The starting design was an antibody Fv that lay across the helices and C-terminal tail of a putative Fis-like DNA-binding protein. All structures and binding effects described here were predicted by a model, and none is an experimental finding.

Target: MTERNLLSSERSSHLSGTLADPSDSAQPQPLREAVEMAMRRYFEHLDGSQTTDLYAMVMAEVEAPLLACVMEHTDGNQTRAADVLGLNRGTLRKKLKLYGLIESDAP

Starting design: VH: EVQLVQSGAEVKKPGESLKISCKGSGYSSTSNHIGWVRQMPGKGLEWMGIINLKFSAKRYSPSFQGQVTISADKSISTAYLQWSSLKASDTAMYYCARDASGPRPLDFWGQGTLVTVSS VL: DIVMTQSPDSLAVSLGERATINCKSSQSVYNDELGLNLLAWYQQKPGQPPKLLIYWASNRASGVPDRFSGSGSGTDFTLTISSLQAEDVAVYYCQQSLEGRSTFGQGTKVEIK

Predicted starting complex, target first:
Amino acid sequence: MTERNLLSSERSSHLSGTLADPSDSAQPQPLREAVEMAMRRYFEHLDGSQTTDLYAMVMAEVEAPLLACVMEHTDGNQTRAADVLGLNRGTLRKKLKLYGLIESDAP
Amino acid sequence: EVQLVQSGAEVKKPGESLKISCKGSGYSSTSNHIGWVRQMPGKGLEWMGIINLKFSAKRYSPSFQGQVTISADKSISTAYLQWSSLKASDTAMYYCARDASGPRPLDFWGQGTLVTVSS
Amino acid sequence: DIVMTQSPDSLAVSLGERATINCKSSQSVYNDELGLNLLAWYQQKPGQPPKLLIYWASNRASGVPDRFSGSGSGTDFTLTISSLQAEDVAVYYCQQSLEGRSTFGQGTKVEIK
């Protein structure tokens, strides 16, 4: 295993508001740790409120930037993006429309 | 903290062009959708359309398709709403609002831009 | 386009009493990819921009008091204010956002009786 964990370190900073903290982006952080930190923060601020649809909320928060980044990497090519993601192209297209990442109306 | 700051109020005459702006600031580049909402005096909210700032992918309400142009400049995190020829019936408050990360609806709103079109 | 119809158009409720606003869509607003109804509620006080109250039919947005709740599925949705407060005087709007295009209901004005 020689691949660096650059995606984790790039995404480990600032999942919520930015504070003036000189160490907040200095260390690599695997994606799973960034998600755990975000979830701990979420539950700390829940303040006894009930939560529903948390799974859908978290998955959408992760899925939207994932799809955006892959679309950028593939220069908007949906077929290549589907290959990179390991998704059926029809499934990818439904998700891209859901997140507003592809043009649906002409001006 | 996410903020949307809209350009100032406009007083125009019928037939004039206009371009109003909505500048976003905040942390997440992945929250790059800006929607436009019209509210005519004493009336309800009307969804006009939305644009993704990163890809400029846009969608219009059928009622506004061809009536306005929505555009963006991602380098300054700004969306625009533009008329080529204003009508008196365009007199309204225009809000921009952010759609954070896809299916969640408009969670942050600009202060509004009042557009008055009168002869 | 999906038409969103609210009822009633206006509602007068005594302080501390329950207010109920209904929203009906011309077709289902359920998204099968997420397993969610893409239905939101907004509050607009005079002279202010709208404020998000409820998203995905039943989830309160950050900072929204517990007295606000949303329910329903498919085509029929309800916003409930369990104990109306003076600061809740506003116009309330439902909104669908299925398939990346959106429509608002016509609004329901809530006043103190």

Binder residues are marked HC (heavy chain) or LC (light chain) and numbered sequentially along each chain; unmarked residues belong to the target. HC Phe55 sat among Ala68, Met71, Glu72 and Leu101, HC Pro103 rested on Leu98 and Tyr99, and LC Trp56 covered Ala56 and Met57. Salt bridges joined HC Lys54 to Glu72, HC Arg104 to Glu61 and LC Glu33 to Lys95.

The first variant combined HC A100T with LC L36Y and S58G, and its predicted grip was looser than the starting design's. LC Leu36 had leaned on Asp53 and Ala56, while the other two made little contact. Tyrosine may have been too bulky there, but without a reliable pose that remained a guess.

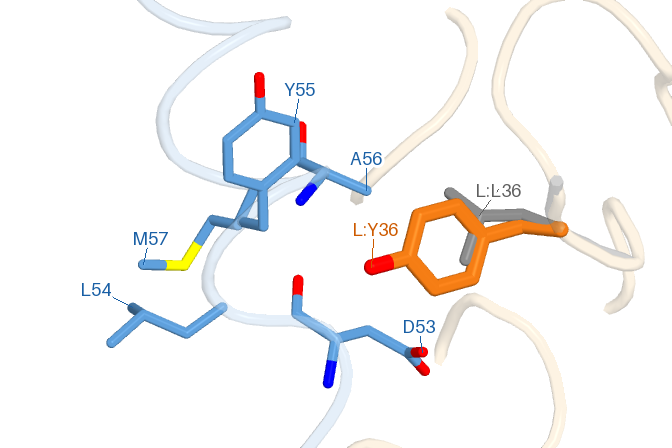
LC L36Y laid onto the earlier pose, with the old side chain gray, the new one orange and target residues Asp53 to Met57 blue. The close-ups each come from a single predicted structure, whose polar contacts are dashed; the text follows the consensus of the predictions, so the two can differ.

With HC S56H, binding was likely on par with the starting design. Histidine, like serine, only grazed Glu103, so the larger ring found nothing new to hold. The pose shifted, LC Asn59 lost its hydrogen bond to Thr52, and the substitution was not kept.

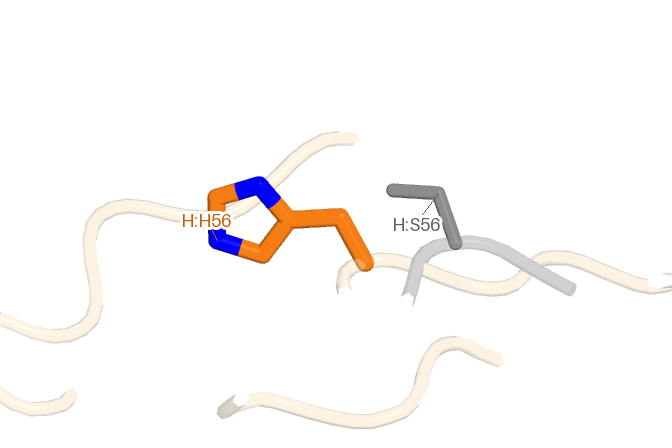
HC S56H, with no target residue near enough to draw.

Per the model, HC K58P and R59G with LC L36P and N59F probably lowered affinity sharply. HC Arg59 had lain against Gly100 and Ser104, and LC Asn59 had hydrogen-bonded to Thr52 and Asp53, which a phenyl ring cannot do. The two prolines may also have distorted their loops, though the new contacts could not be established.

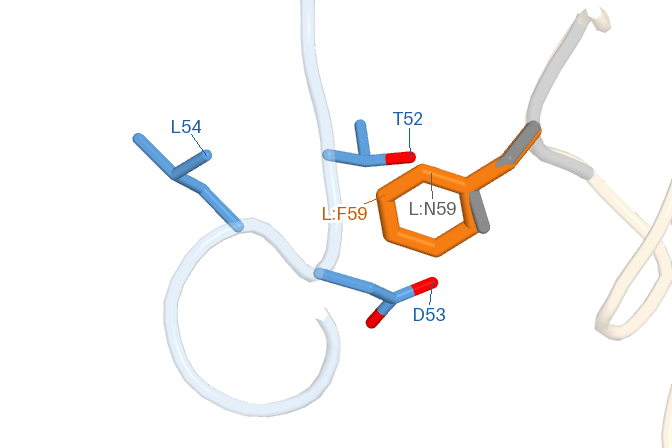
LC N59F laid onto the earlier pose beside Thr52, Asp53 and Leu54.

Relative to the starting design, LC N31W made the predicted interaction neither stronger nor weaker. Asparagine had only brushed Leu98, whereas the indole covered both Leu98 and Tyr99. However, LC Leu34 lost Leu98 and HC Phe55 lost Met71, which may have cancelled the gain.

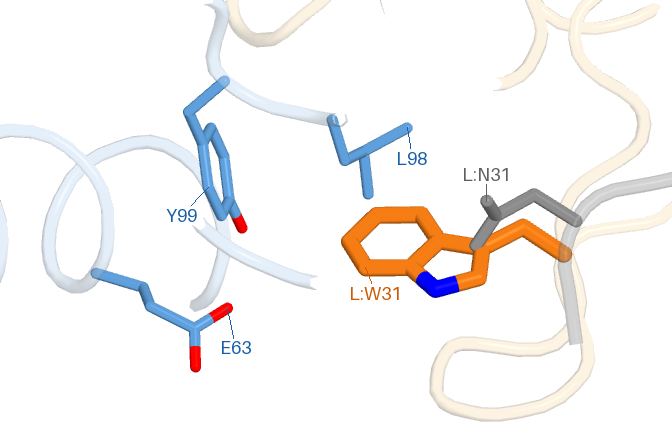
LC N31W with Glu63, Leu98 and Tyr99.

The variant carrying HC F55R with LC N31I and N59D had a far looser modelled grip. No dependable pose emerged. One plausible cause was putting a charge where HC Phe55 had met the nonpolar Ala68, Met71 and Leu101, but the LC substitutions could have contributed.

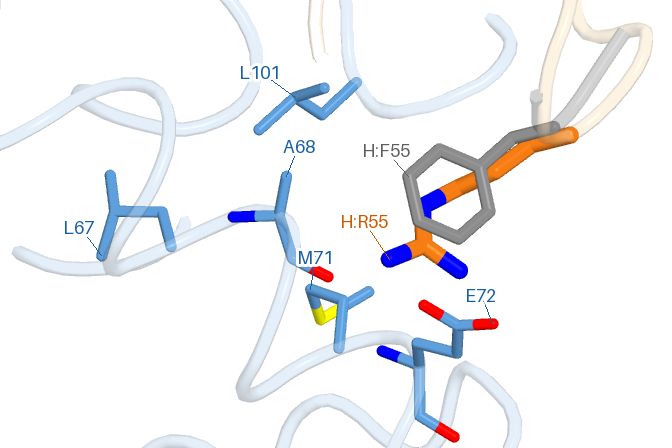
HC F55R laid onto the earlier pose among Ala68, Met71, Glu72 and Leu101.

HC P103L alone gave a binder predicted to be tighter, and it became the best design so far. Leucine met the same Leu98 and Tyr99 as proline, so its longer, more flexible side chain presumably fitted that hydrophobic surface better. The gain came even though HC Phe55 left Glu72, LC Glu33 lost its salt bridge to Lys95 and LC Asn59 lost its hydrogen bond to Thr52.

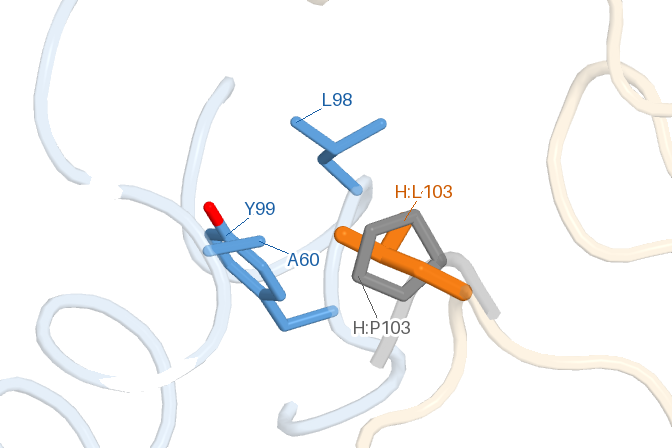
HC P103L with Ala60, Leu98 and Tyr99.

Per the model, adding HC S31T probably did not alter affinity. Serine had skimmed Ala68 and Leu101, while threonine, with its extra methyl group, settled against Ala64 and Pro65. That contact apparently counted for little, and the P103L design remained the base.

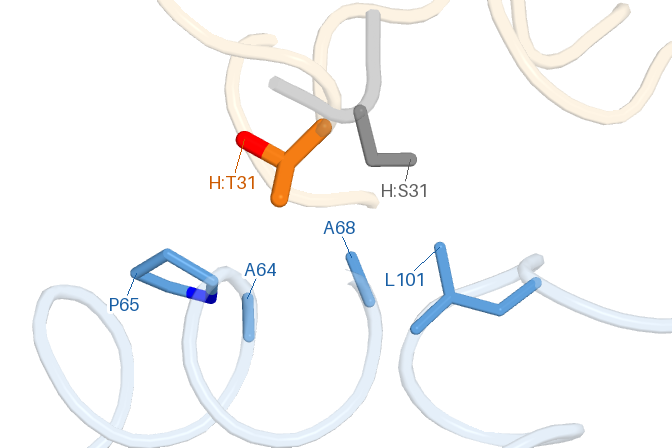
HC S31T with Ala64, Pro65, Ala68 and Leu101.

Relative to the best design so far, HC H33T with LC E33Q and G35N made the computed interaction much weaker. HC His33 had hydrogen-bonded to the backbone of Tyr99 and Gly100, but the shorter threonine held nothing steadily. LC Gln33 still touched Lys94 without the salt bridge glutamate had by then formed there, and LC Asn35 lost glycine's faint contact with Asp53. The pose also moved, so no single cause could be assigned.

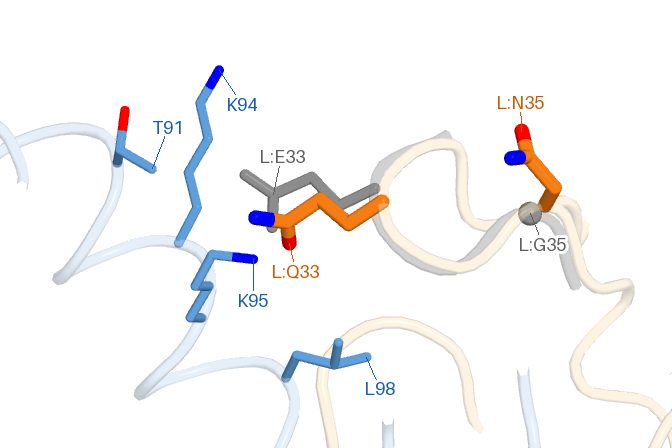
LC E33Q and G35N near Lys94, Lys95 and Leu98, with the old binder laid onto the new pose.

HC A57V, the reversion HC L103P and LC L34I together loosened the predicted grip. HC Val57 added Leu101 to its neighbours Ile102 and Glu103, and LC Ile34 stayed on Leu98. Among other changes, HC Arg104 lost its salt bridge to Glu61 and HC Lys58 its backbone hydrogen bond to Glu103. Given the earlier single substitution, the return to proline was the natural suspect.

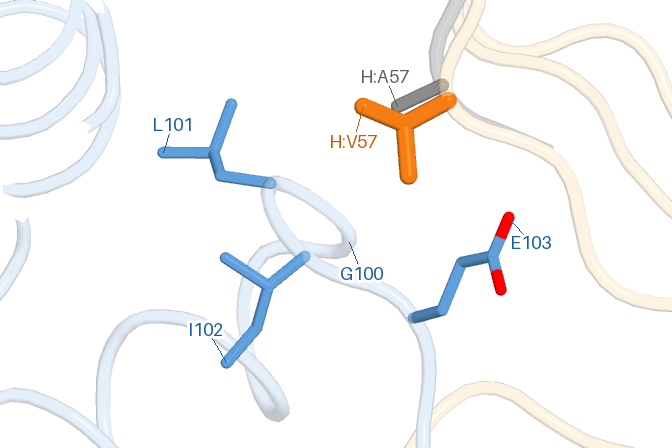
HC A57V beside Gly100 to Glu103, with the old binder laid onto the new pose.

With HC T30P and K54H plus LC L34I, the binder was expected to hold more tightly than the best design so far, and all three were carried forward. HC Thr30 had hardly reached Pro65, whereas proline lay against Ala68, Cys69 and Glu72. HC His54 stayed on Glu72 without lysine's salt bridge, and LC Ile34 kept Leu98. As the pose shifted, HC Phe55 traded Ala68 for Glu72, and LC Leu36 traded Asp53 for Met57. Closer packing along the helix may have outweighed the lost charge pair.

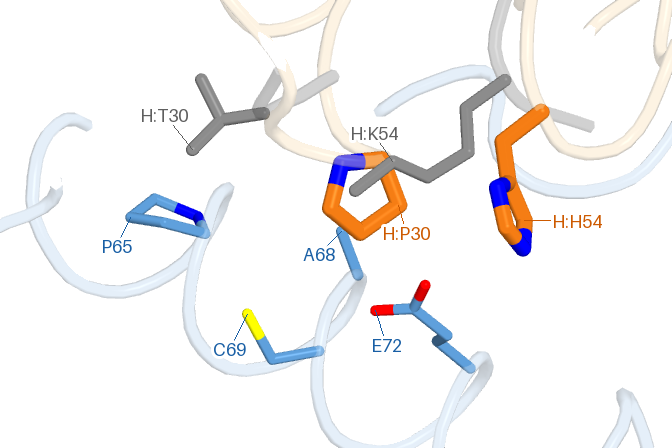
HC T30P and K54H with Pro65, Ala68, Cys69 and Glu72.

Per the model, HC S31T, H33L and D99A with LC N59I probably boosted affinity, and this became the best design so far. HC Thr31 again met Ala64 and Pro65, and HC Leu33 exchanged histidine's hydrogen bond to the Tyr99 backbone for packing against Gly100. LC Ile59 offered Met57 a nonpolar partner in place of asparagine, while HC position 99 had no steady contact before or after. In the shifted pose, HC Gly102 formed a backbone-to-backbone hydrogen bond with Tyr99, HC His54 hydrogen-bonded to Glu72 and HC Phe55 regained Ala68, although HC Pro30 left Cys69 and Glu72. The credit belonged to the set as a whole.

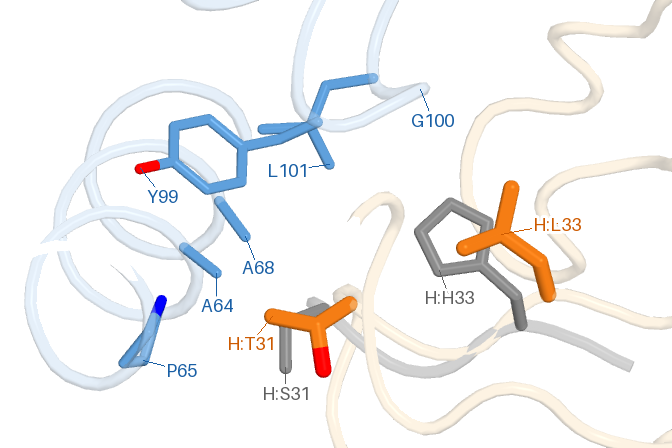
HC S31T and H33L with Ala64, Pro65, Tyr99 and Gly100.

Relative to that design, LC I59M left the modelled interaction about as strong and was not kept. Both side chains rested on Met57, suggesting that either hydrophobic shape could serve.

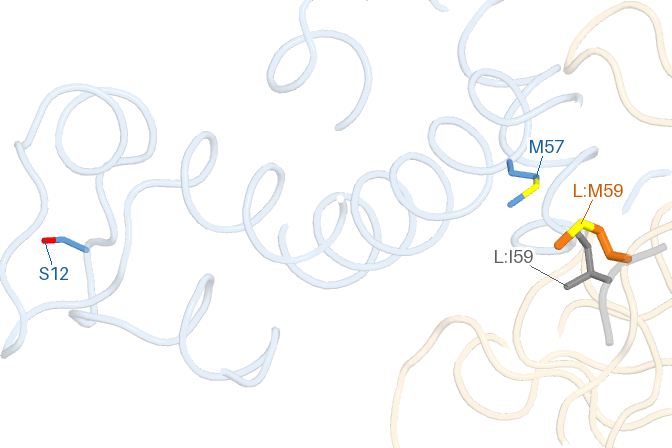
LC I59M with Ser12 and Met57.

The variant with HC F55N and G102M plus LC Y55E had a much looser predicted grip. HC Asn55 hydrogen-bonded to the Leu101 backbone but gave up all of the ring's packing, and neighbouring HC His54 came off Glu72. HC Met102 touched Tyr99 and Gly100 at the cost of glycine's backbone hydrogen bond. LC position 55, in the framework, made no steady contact either way, so the HC losses seemed the likelier explanation.

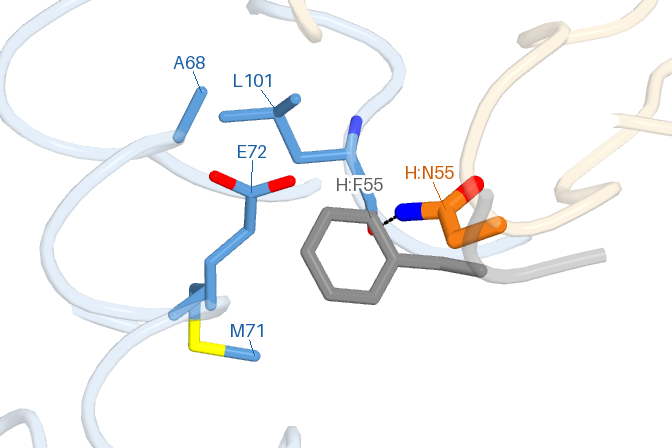
HC F55N with Ala68, Met71, Glu72 and Leu101.

With LC A61V, predicted binding was on par with the best design so far, which stayed in place. Neither alanine nor valine engaged the target, and a new contact between HC Leu103 and Ala60 brought no evident benefit.

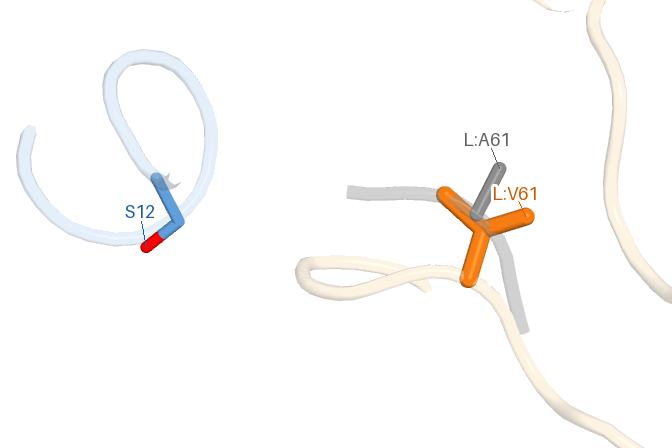
LC A61V with Ser12 of the target.

Per the model, HC L33F and L103I with LC Y55D and R60L probably lowered affinity. HC Phe33 kept Gly100, HC Ile103 kept Leu98 and Tyr99, and neither LC position held the target, so the direct contacts explained little. Elsewhere, HC Gly102 lost its hydrogen bond to Tyr99, HC Ala57 left Glu103 and LC Trp56 left Ala60. The larger ring or the beta-branched isoleucine may have disturbed the surrounding fit.

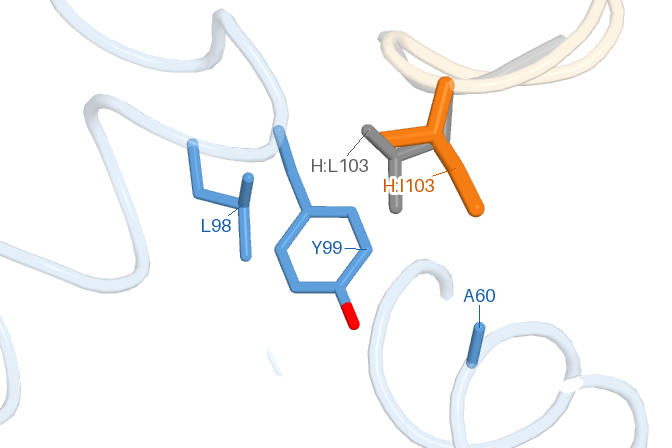
HC L103I with Ala60, Leu98 and Tyr99.

Relative to the best design so far, HC S101W made the predicted interaction weaker. Serine had only grazed Ala64, whereas tryptophan spread over Ala60, Glu61, Ala64 and Tyr99 and hydrogen-bonded to Glu61. Yet HC Leu103 lost Tyr99, LC Trp56 lost Ala60 and LC Ile59 lost Met57. The indole apparently displaced packing worth more than its own.

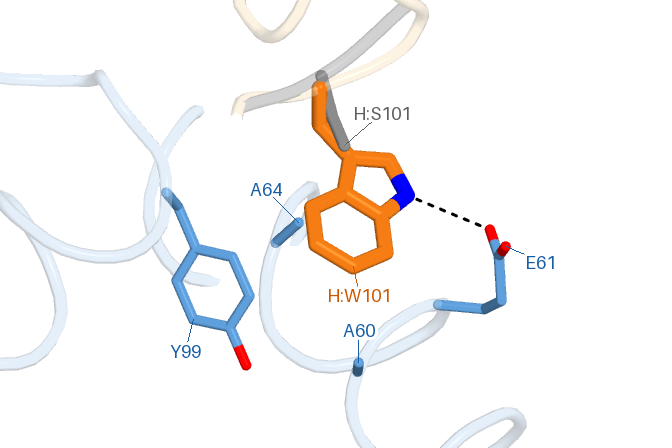
HC S101W with Ala60, Glu61, Ala64 and Tyr99.

Combining HC F55N and G102S with LC W56Y and A61G left the computed grip far looser. This removed the HC Phe55 ring, altered the glycine bonded to Tyr99 and shrank the aromatic side chain over Met57 and Ala60. Any of these could have mattered, but the complex was too uncertain to show what replaced those contacts.

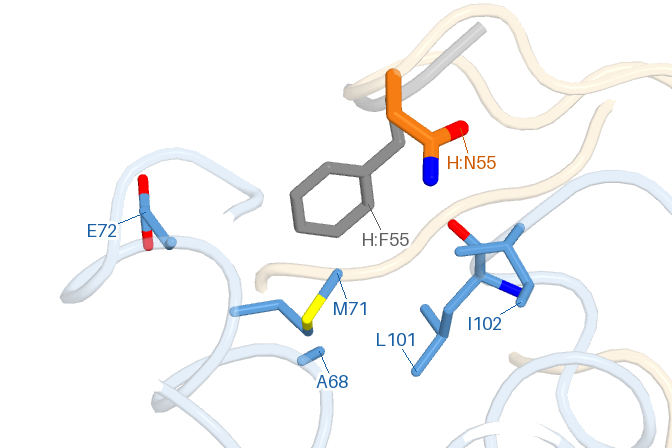
HC F55N laid onto the earlier pose among Ala68, Met71, Glu72, Leu101 and Ile102.

The best design overall carried HC T30P, S31T, H33L, K54H, D99A and P103L with LC L34I and N59I. It was predicted to bind far better than the starting design, through a confidently modelled interface.

Final design: VH: EVQLVQSGAEVKKPGESLKISCKGSGYSSPTNLIGWVRQMPGKGLEWMGIINLHFSAKRYSPSFQGQVTISADKSISTAYLQWSSLKASDTAMYYCARAASGLRPLDFWGQGTLVTVSS VL: DIVMTQSPDSLAVSLGERATINCKSSQSVYNDEIGLNLLAWYQQKPGQPPKLLIYWASIRASGVPDRFSGSGSGTDFTLTISSLQAEDVAVYYCQQSLEGRSTFGQGTKVEIK

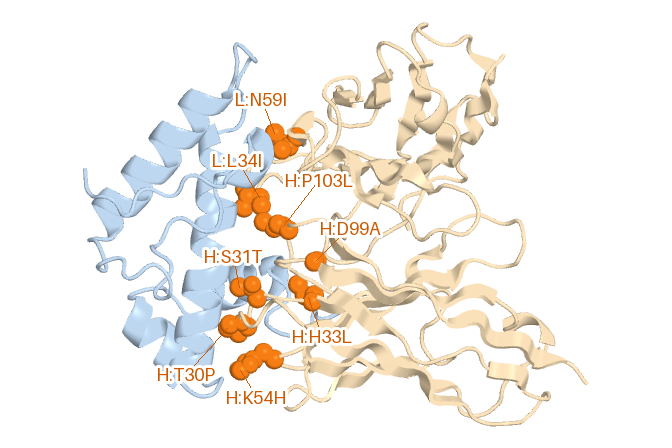
The whole final complex, with the target pale blue, the binder pale orange and side chains that differ from the start as orange spheres.

Against this target, the predictions favored well-fitted hydrophobic side chains: phenylalanine at HC 55 against Ala68, Met71 and Leu101, leucine at HC 103 on Leu98 and Tyr99, and tryptophan at LC 56 with isoleucine or methionine at LC 59 around Met57. Only HC Leu103 was isolated as a gain. Compact proline and threonine at HC 30 and 31 along the helix, and leucine at HC 33 over Gly100, were favored within combinations. The preferred design also had polar anchors, including HC His54 on Glu72, HC Arg104 on Glu61 and the HC Gly102 backbone on Tyr99.

The predictions disfavored variants with a polar or charged residue at HC 55, a side chain at HC 102, or tyrosine or proline at LC 36, although each came with other substitutions. Tryptophan at HC 101 was disfavored on its own, and at LC 31 it gained nothing. In both cases, added bulk made new contacts while established ones were lost.